The target is the large ribosomal subunit protein uL14m, from Bilateria.

Target sequence: MLDFLFLRSVPGTSGSLGAIQKMTRVRVVDNSALGNTPYHRPPRCIHVYNKSGVGKVGDQILLAIRGQKKKALIVGHRMPGSRMTPRFDSNNVVLIEDNGNPVGTRIKTPIPTSLRKREGEYSKVLAIAQNFV

Starting minibinder: SDDDYELDPNASIEDMIAFLRKVLRNYRRFIRNPAYSREERAIFRDEYRFYRRLYLRALRERAQ

Modelled complex:
Amino acid sequence: MLDFLFLRSVPGTSGSLGAIQKMTRVRVVDNSALGNTPYHRPPRCIHVYNKSGVGKVGDQILLAIRGQKKKALIVGHRMPGSRMTPRFDSNNVVLIEDNGNPVGTRIKTPIPTSLRKREGEYSKVLAIAQNFV
Amino acid sequence: SDDDYELDPNASIEDMIAFLRKVLRNYRRFIRNPAYSREERAIFRDEYRFYRRLYLRALRERAQ
């Protein structure tokens, strides 16, 4: 098997900054094929769809992933959020289509309960979540 | 499904090379697209260089 291990040896480490912004590497936590291929280093954020350029839970970002651009929804980050939001060990995202629907069929990690406030926007993402924290 | 990038664990070296060619073609197209900012194109350029290294290695392994 060719260089398969080189792709796998690039861990899902999001870098030392903890914030999700341009250049930040992220961890895809859904079961989508695009987010889980072995020939893929951690995706890199190329754009944050908000005015500040720093992504929080519920914000959309654009990723460079395996020769594609793909939107993703932030479902966790290492940077401390507002008082009522949890801090995660990594910068976690779920791949989405332009309409906000998830690409995968299951989210493998707990996601913040605060995201339930966005049910009108992300009902299908919330439907594939298994646990909330 | 037809955009499935997950490679079969039994994939041949030819399948790997074809996959890497597709990735490189796409990132080259993004690098050349003026709709992206200079910073965004730099990100695509970094991704291109990474996959180009894998591609060249795959060609060497096929030659062995």

Every structure here, and every gain, loss or tie, is a computed estimate rather than a measurement.

Problem: What is the expected affinity change when the starting binder takes the swaps F30A/I43F?

Solution: A decrease, so the starting design remains the reference, our best so far. F30, in the binder's first helix, lies against target G67, Q68 and K69, while I43, in its second helix, rests on target M23, R44 and I46. The variant cannot be placed reliably on the target. Alanine may leave a gap and phenylalanine may crowd its site, but their effects cannot be separated.

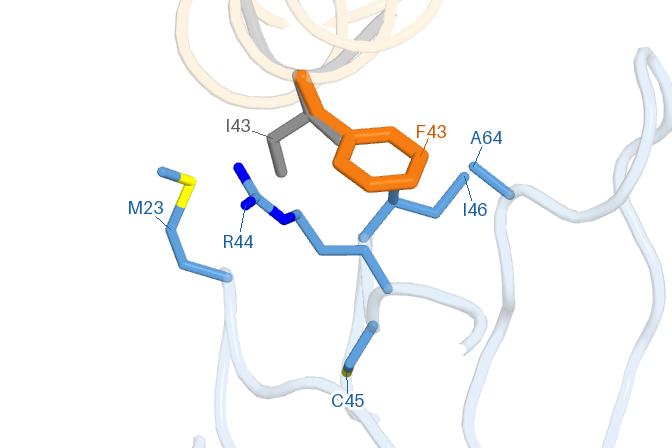
I43F overlaid on the earlier pose near target M23, R44 and I46, with the old side chain gray, the new one orange and target residues blue. Only one of the repeated predictions is pictured each time, with dashes for its possible hydrogen bonds; the description keeps to bonds found in a majority of the models.

Problem: Is I13L predicted to help or hurt?

Solution: Neither. I13, in the first helix, only grazes target L2, so exchanging similar greasy side chains plausibly matters little. The variant's pose is uncertain, though, and we keep isoleucine.

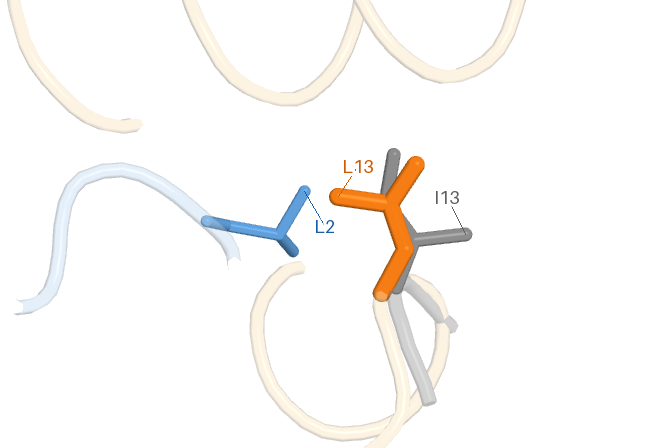
I13L overlaid on the earlier pose, beside target L2.

Problem: True or false: compared with the reference, A42W changes predicted binding very little.

Solution: False; it improves. A42, in the second helix, has no lasting contact, whereas tryptophan reaches target M23 and R44. Its broad ring suits both methionine and the flat face of arginine, which likely contributes.

The binder also repositions. Its Y51 meets target R66 and its L54 meets target Y39, while binder F19, E47 and F50 let go of target Y39, R25 and L7, respectively. A42W joins the reference.

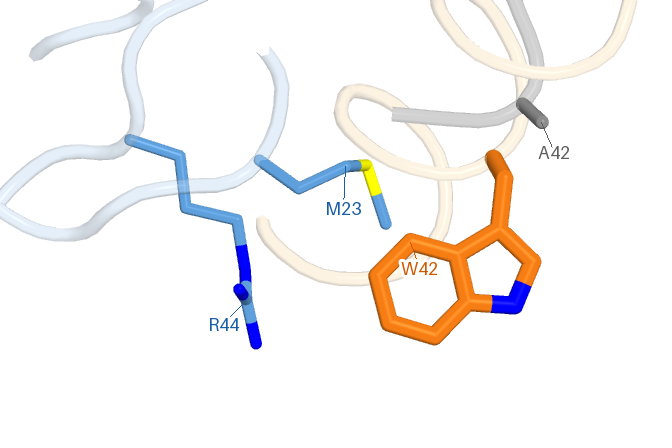
A42W with target M23 and R44.

Problem: Suppose the binder carried L7R. Would we expect it to bind more poorly?

Solution: No, it is predicted to bind better. In the loop before the first helix, leucine brushes target R66, and arginine instead brushes target P38 and Y39. Such faint contacts do not explain the gain, but the swap carries forward.

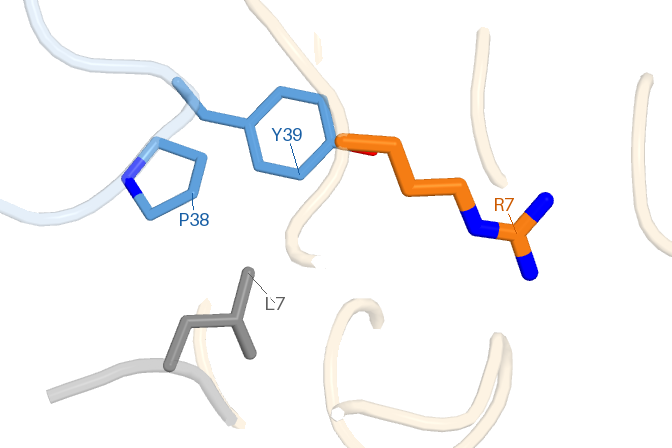
L7R near target P38 and Y39, with the old binder overlaid on the new pose.

Problem: Does D4H bring stronger predicted binding than the reference?

Solution: No, the two are about level. D4, in the same loop, sits at the fringe of target H40, and histidine finds no regular partner. With little apparently lost or gained, the reference is unchanged.

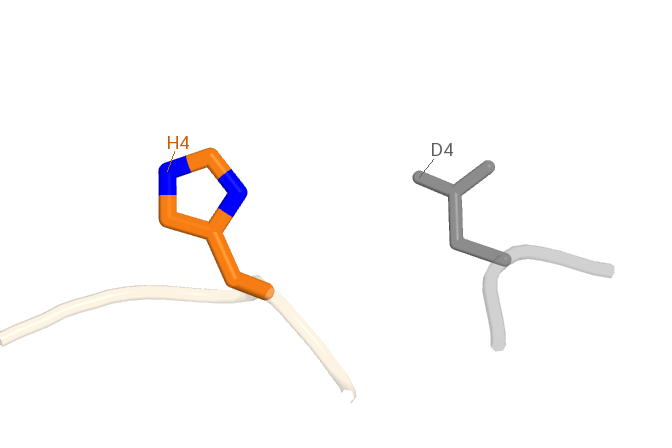
D4H with the old binder overlaid on the new pose and no target residue close enough to draw.

Problem: How is affinity expected to change with D46E?

Solution: It drops sharply. D46, in the second helix, forms salt bridges with target R25, R41 and R44, plus a backbone hydrogen bond with R41. Glutamate has the same charge yet hardly reaches R41. Binder E47 picks up bridges to R25 and R44 without rescuing the result. The extra carbon probably puts the acid out of register with the arginines, so D46 stays.

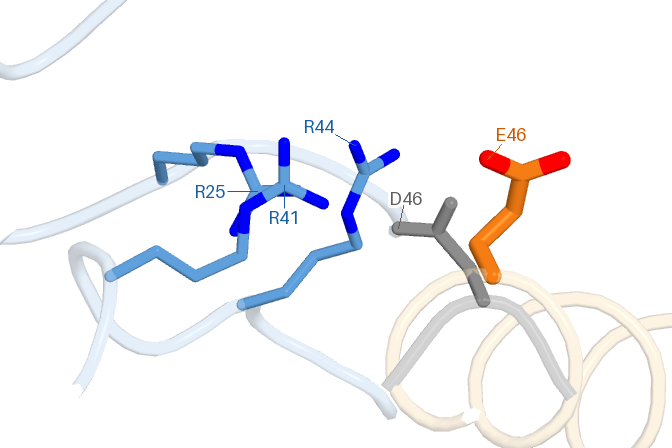
D46E with target R25, R41 and R44.

Problem: Should we expect Y27T/F50Q to help or hurt?

Solution: To hurt, and badly. Y27, in the first helix, hydrogen-bonds to the target backbone at I65, R66 and G67 and nestles against the last two. F50, in the second helix, leans on target R41. With both rings gone, no dependable pose emerges. Threonine likely lacks the reach and glutamine the nonpolar surface, though either could dominate the loss. Both are dropped.

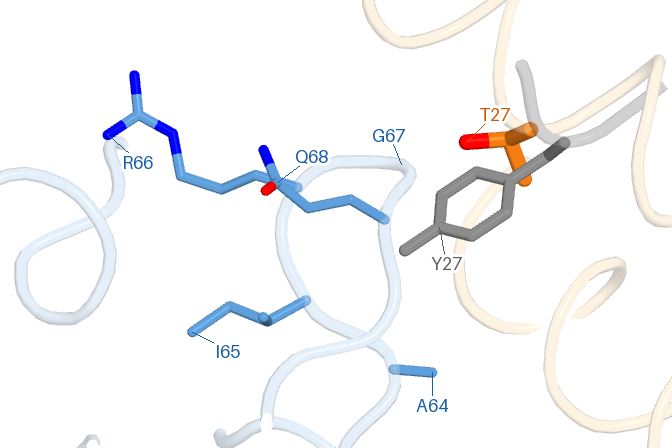
Y27T beside the target stretch from A64 to Q68.

Problem: True or false: N26D leaves modelled binding close to that of the reference.

Solution: False; it deteriorates greatly. N26, in the first helix, sits against target G67 and hydrogen-bonds to its backbone, while the aspartate variant has no trustworthy pose. Asparagine can donate a hydrogen bond and aspartate normally cannot, which may matter beside a backbone carbonyl. N26 is retained.

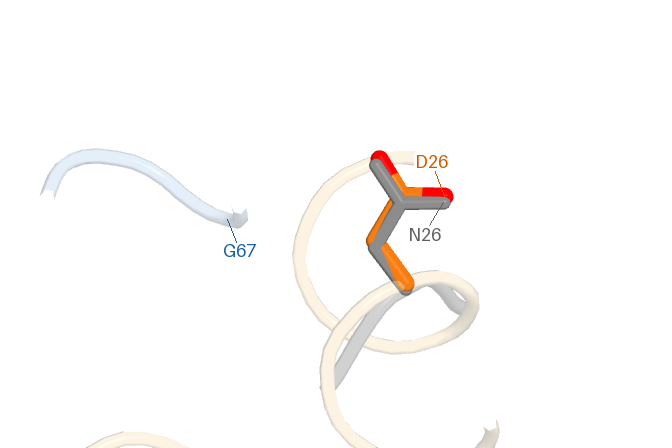
N26D with target G67.

Problem: With F50E in place, would the predicted binding be poorer?

Solution: Yes, poorer, even though the ring's contact with target R41 gives way to salt bridges with target R25, R41 and R44. The pose moves, and binder D46 loses its bridge to R25 and its backbone bond with R41. Binder Y27 trades target R66 for A64, while binder A11 and E47 gain target Y39 and R25, respectively. Another acid may simply compete for the same arginines while giving up nonpolar surface. We keep F50.

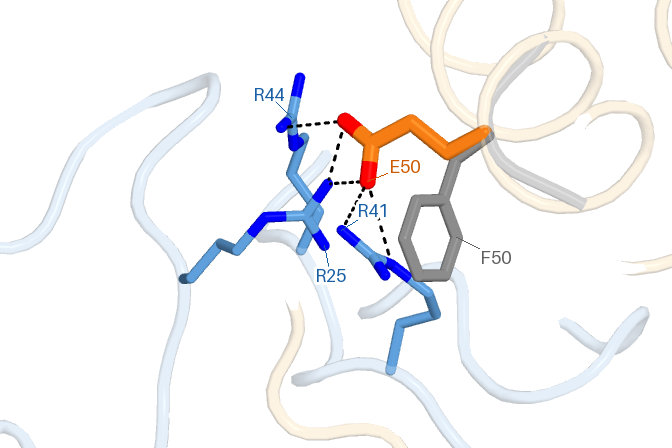
F50E near target R25, R41 and R44, with the old binder overlaid on the new pose.

Problem: Is F30Y computed to bind more strongly than the reference?

Solution: No, more weakly. Phenylalanine covers target G67, Q68 and K69, but tyrosine holds only K69, and binder M16 slips off target Y39. The added hydroxyl seems to keep the ring from settling against this stretch, so F30 remains.

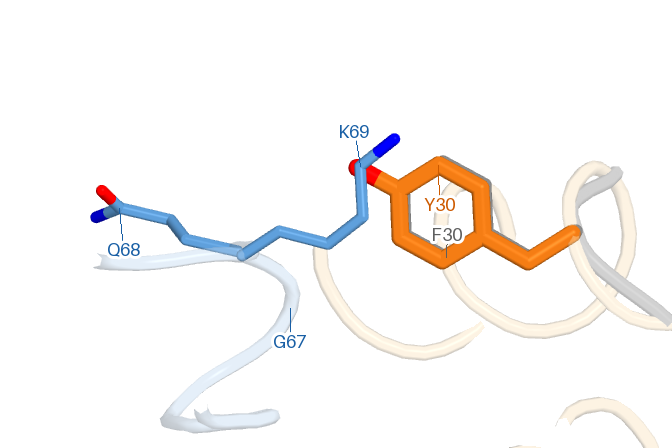
F30Y near target G67, Q68 and K69, with the old binder overlaid on the new pose.

Problem: What affinity change is expected for E40N?

Solution: An increase. This second-helix position touches target I46 before and after. Elsewhere, binder F44 loses contact with target K69, and binder R53 no longer sits close to the like-charged target R41. Easing that repulsion could help, as could placing a neutral side chain against greasy I46. N40 enters the reference.

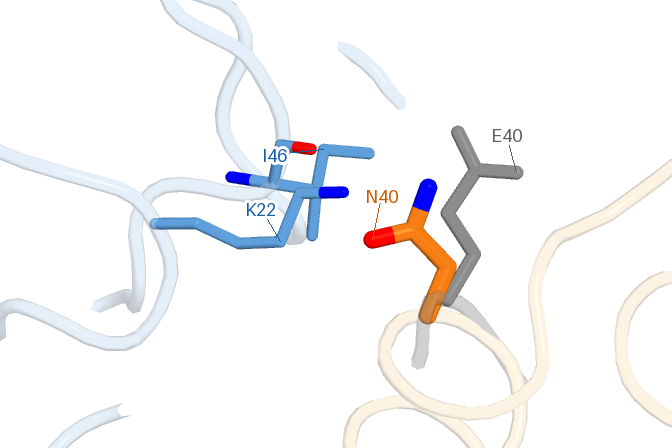
E40N with target K22 and I46.

Problem: Does Y27L help or hurt in the prediction?

Solution: It hurts. Leucine still touches target G67 but loses contact with R66, along with the hydrogen bonds to the backbone of I65, R66 and G67. This single swap suggests that the site needs tyrosine's reach and hydroxyl, consistent with the earlier threonine variant. Y27 stays.

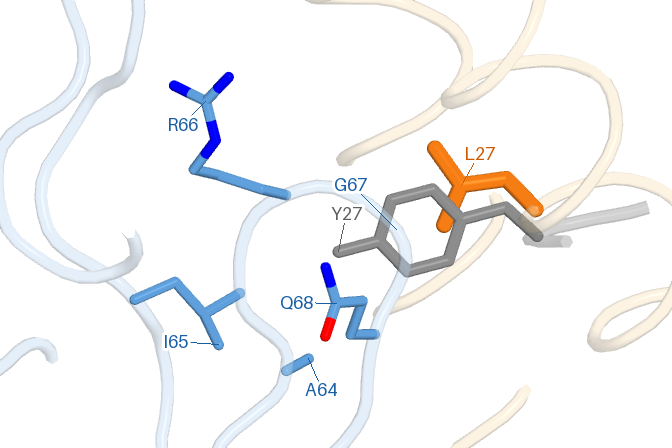
Y27L beside target I65, R66 and G67.

Problem: True or false: I43V/E47R has little effect on expected affinity.

Solution: False; it falls steeply, and the model cannot settle on a pose. Valine shortens the side chain lying on target M23, R44 and I46. Arginine replaces a second-helix acid that bridges to target R41, bringing positive charge to a positive patch. Repulsion is a plausible cause, but neither swap is tested alone, and neither is kept.

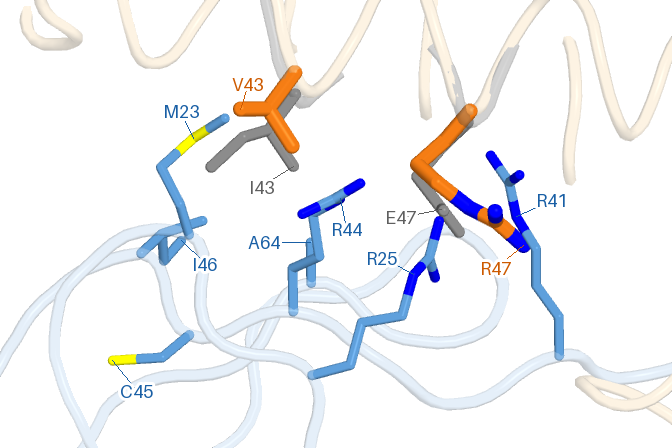
I43V/E47R overlaid on the earlier pose, near target M23, R25, R41, R44 and I46.

Problem: Suppose we introduce D8A/Y36E. Is the binder predicted to get worse?

Solution: No, better. In the loop between the helices, Y36 lies against target K69 and hydrogen-bonds to it; glutamate makes a salt bridge there instead. Binder F44 also regains K69. In the opening loop, D8 touches target P38, a contact alanine gives up. The charge pairing is an appealing explanation, but the credit belongs to the swaps together, and both carry forward.

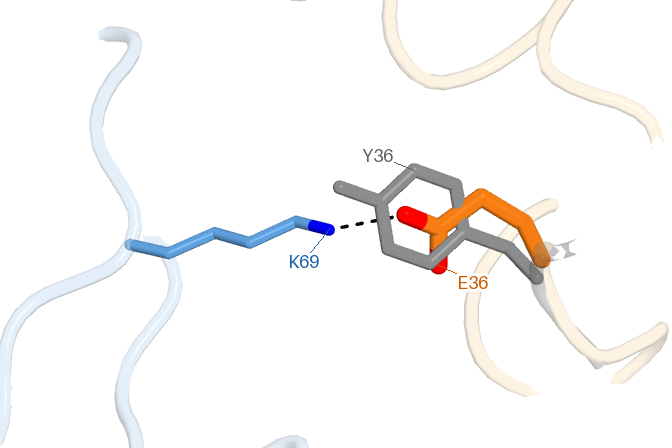
Y36E with target K69.

Problem: Does D46Y/Y51D strengthen modelled binding over the reference?

Solution: No, it weakens it. Tyrosine at 46 abandons the bridges to target R25 and R41 and lies on target M23 and R44. Further along the second helix, position 51 leaves target R66 and, as aspartate, bridges to R41.

The binder shifts, bringing its E6 and A8 to target H40 and P38. Meanwhile its N26 loses the hydrogen bond to target G67, and its Y27 loses its hold on target I65 and R66. Relocating the acid may pull the first helix off its site. The pair is discarded.

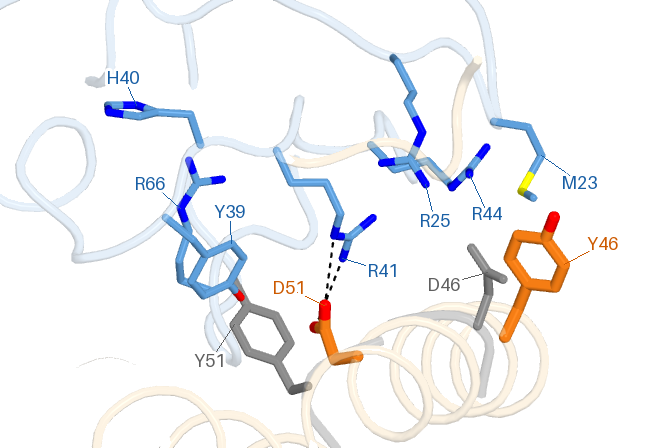
D46Y/Y51D among target residues including M23, R25, R41, R44 and R66.

Problem: What is the expected change in affinity for E6M/F50L?

Solution: None to speak of. In the opening loop, E6 skims target N31 and A33, whereas methionine rests on target P38. Leucine preserves position 50's contact with target R41. The pose adjusts, costing binder Y27 its bond to target I65 and binder Y51 its contact with target R66. Position 50 may mainly need nonpolar bulk, although the swaps could be offsetting each other. The reference stands.

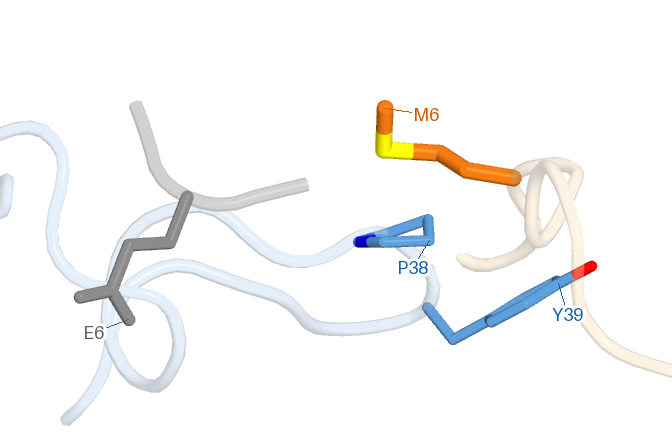
E6M near target P38 and Y39, with the old binder overlaid on the new pose.

Problem: Is the binder swap K22R expected to help or hurt?

Solution: Neither. This first-helix position makes no persistent target contact with either side chain, and the charge is the same, so a tie is unsurprising. Lysine stays.

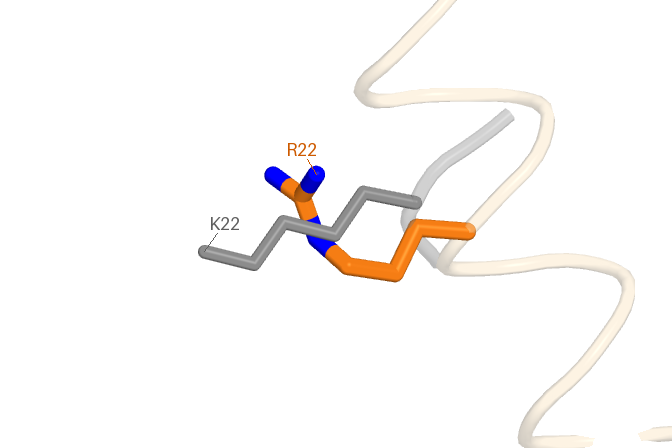
K22R, with no target residue close enough to draw.

Problem: True or false: D4H/L54G makes little difference to predicted binding.

Solution: False; it improves. In the current reference, D4 has a salt bridge to target R106 and a backbone hydrogen bond with target N31, and L54, in the second helix, touches target Y39. Neither replacement keeps a stable contact.

The pose shifts, however, and the opening loop settles in: binder Y5 and E6 engage target H40, and binder A8 meets target Y39. Binder D46 releases target R25, and binder Y51 leaves target R66. Removing leucine may make room for the loop, but D4H's earlier tie came on a different reference, so this step does not isolate L54G. Both are kept.

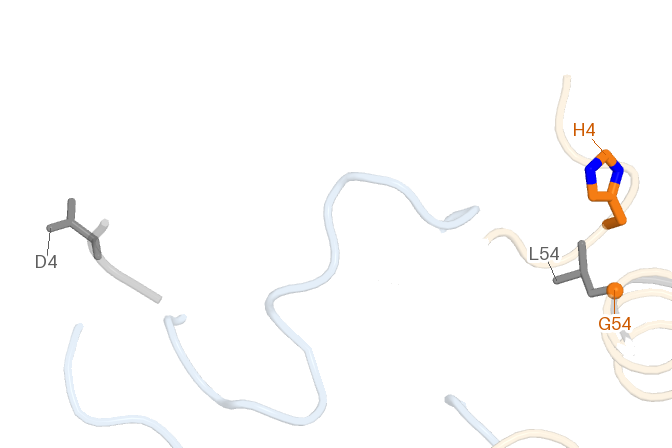
D4H/L54G with the old binder overlaid on the new pose and no target residue close enough to draw.

That makes the overall best design D4H/L7R/D8A/Y36E/E40N/A42W/L54G. It is predicted to bind far better than the start, with a confidently modelled interface.

Final sequence: SDDHYERAPNASIEDMIAFLRKVLRNYRRFIRNPAESRENRWIFRDEYRFYRRGYLRALRERAQ

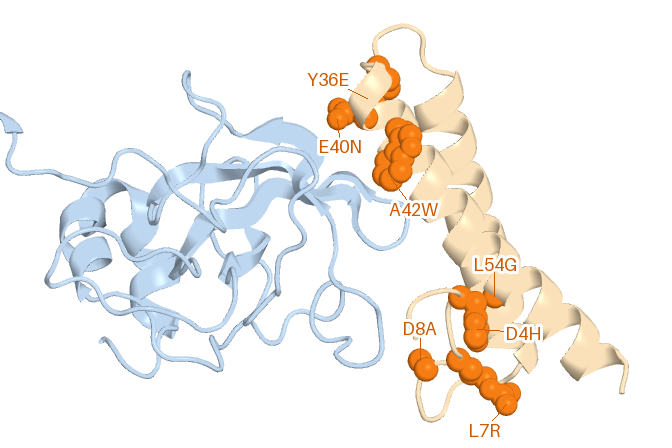
The final complex, with the target pale blue, the binder pale orange and side chains that differ from the start as orange spheres.

So what does this target want? Along its I65 to K69 stretch, the predictions favor binder N26 and Y27 for hydrogen bonds to the backbone, and a plain phenylalanine ring at 30. Binder F19 and V23 cover target R66 alongside them. Around target M23, R44, I46 and A64, they favor nonpolar bulk from binder W42, I43 and F44, with neutral N40 at the edge.

The target's positive charges are met by binder acids: D46 and E47 at target R41, E39 at target K22, and E36 at target K69, though E36 is only tested alongside D8A. Position 50 appears to prefer a nonpolar side chain against R41. The opening loop adds contacts with target Y39 and H40, but its arrangement varies between designs, making it a less certain guide.

The predictions argue against an acid at 26 or 50, a smaller residue at 27, a hydroxyl on the ring at 30 and a longer acid at 46, and probably against positive charge at 47. Even on this arginine-rich surface, the placement of an acid seems to count for more than adding another.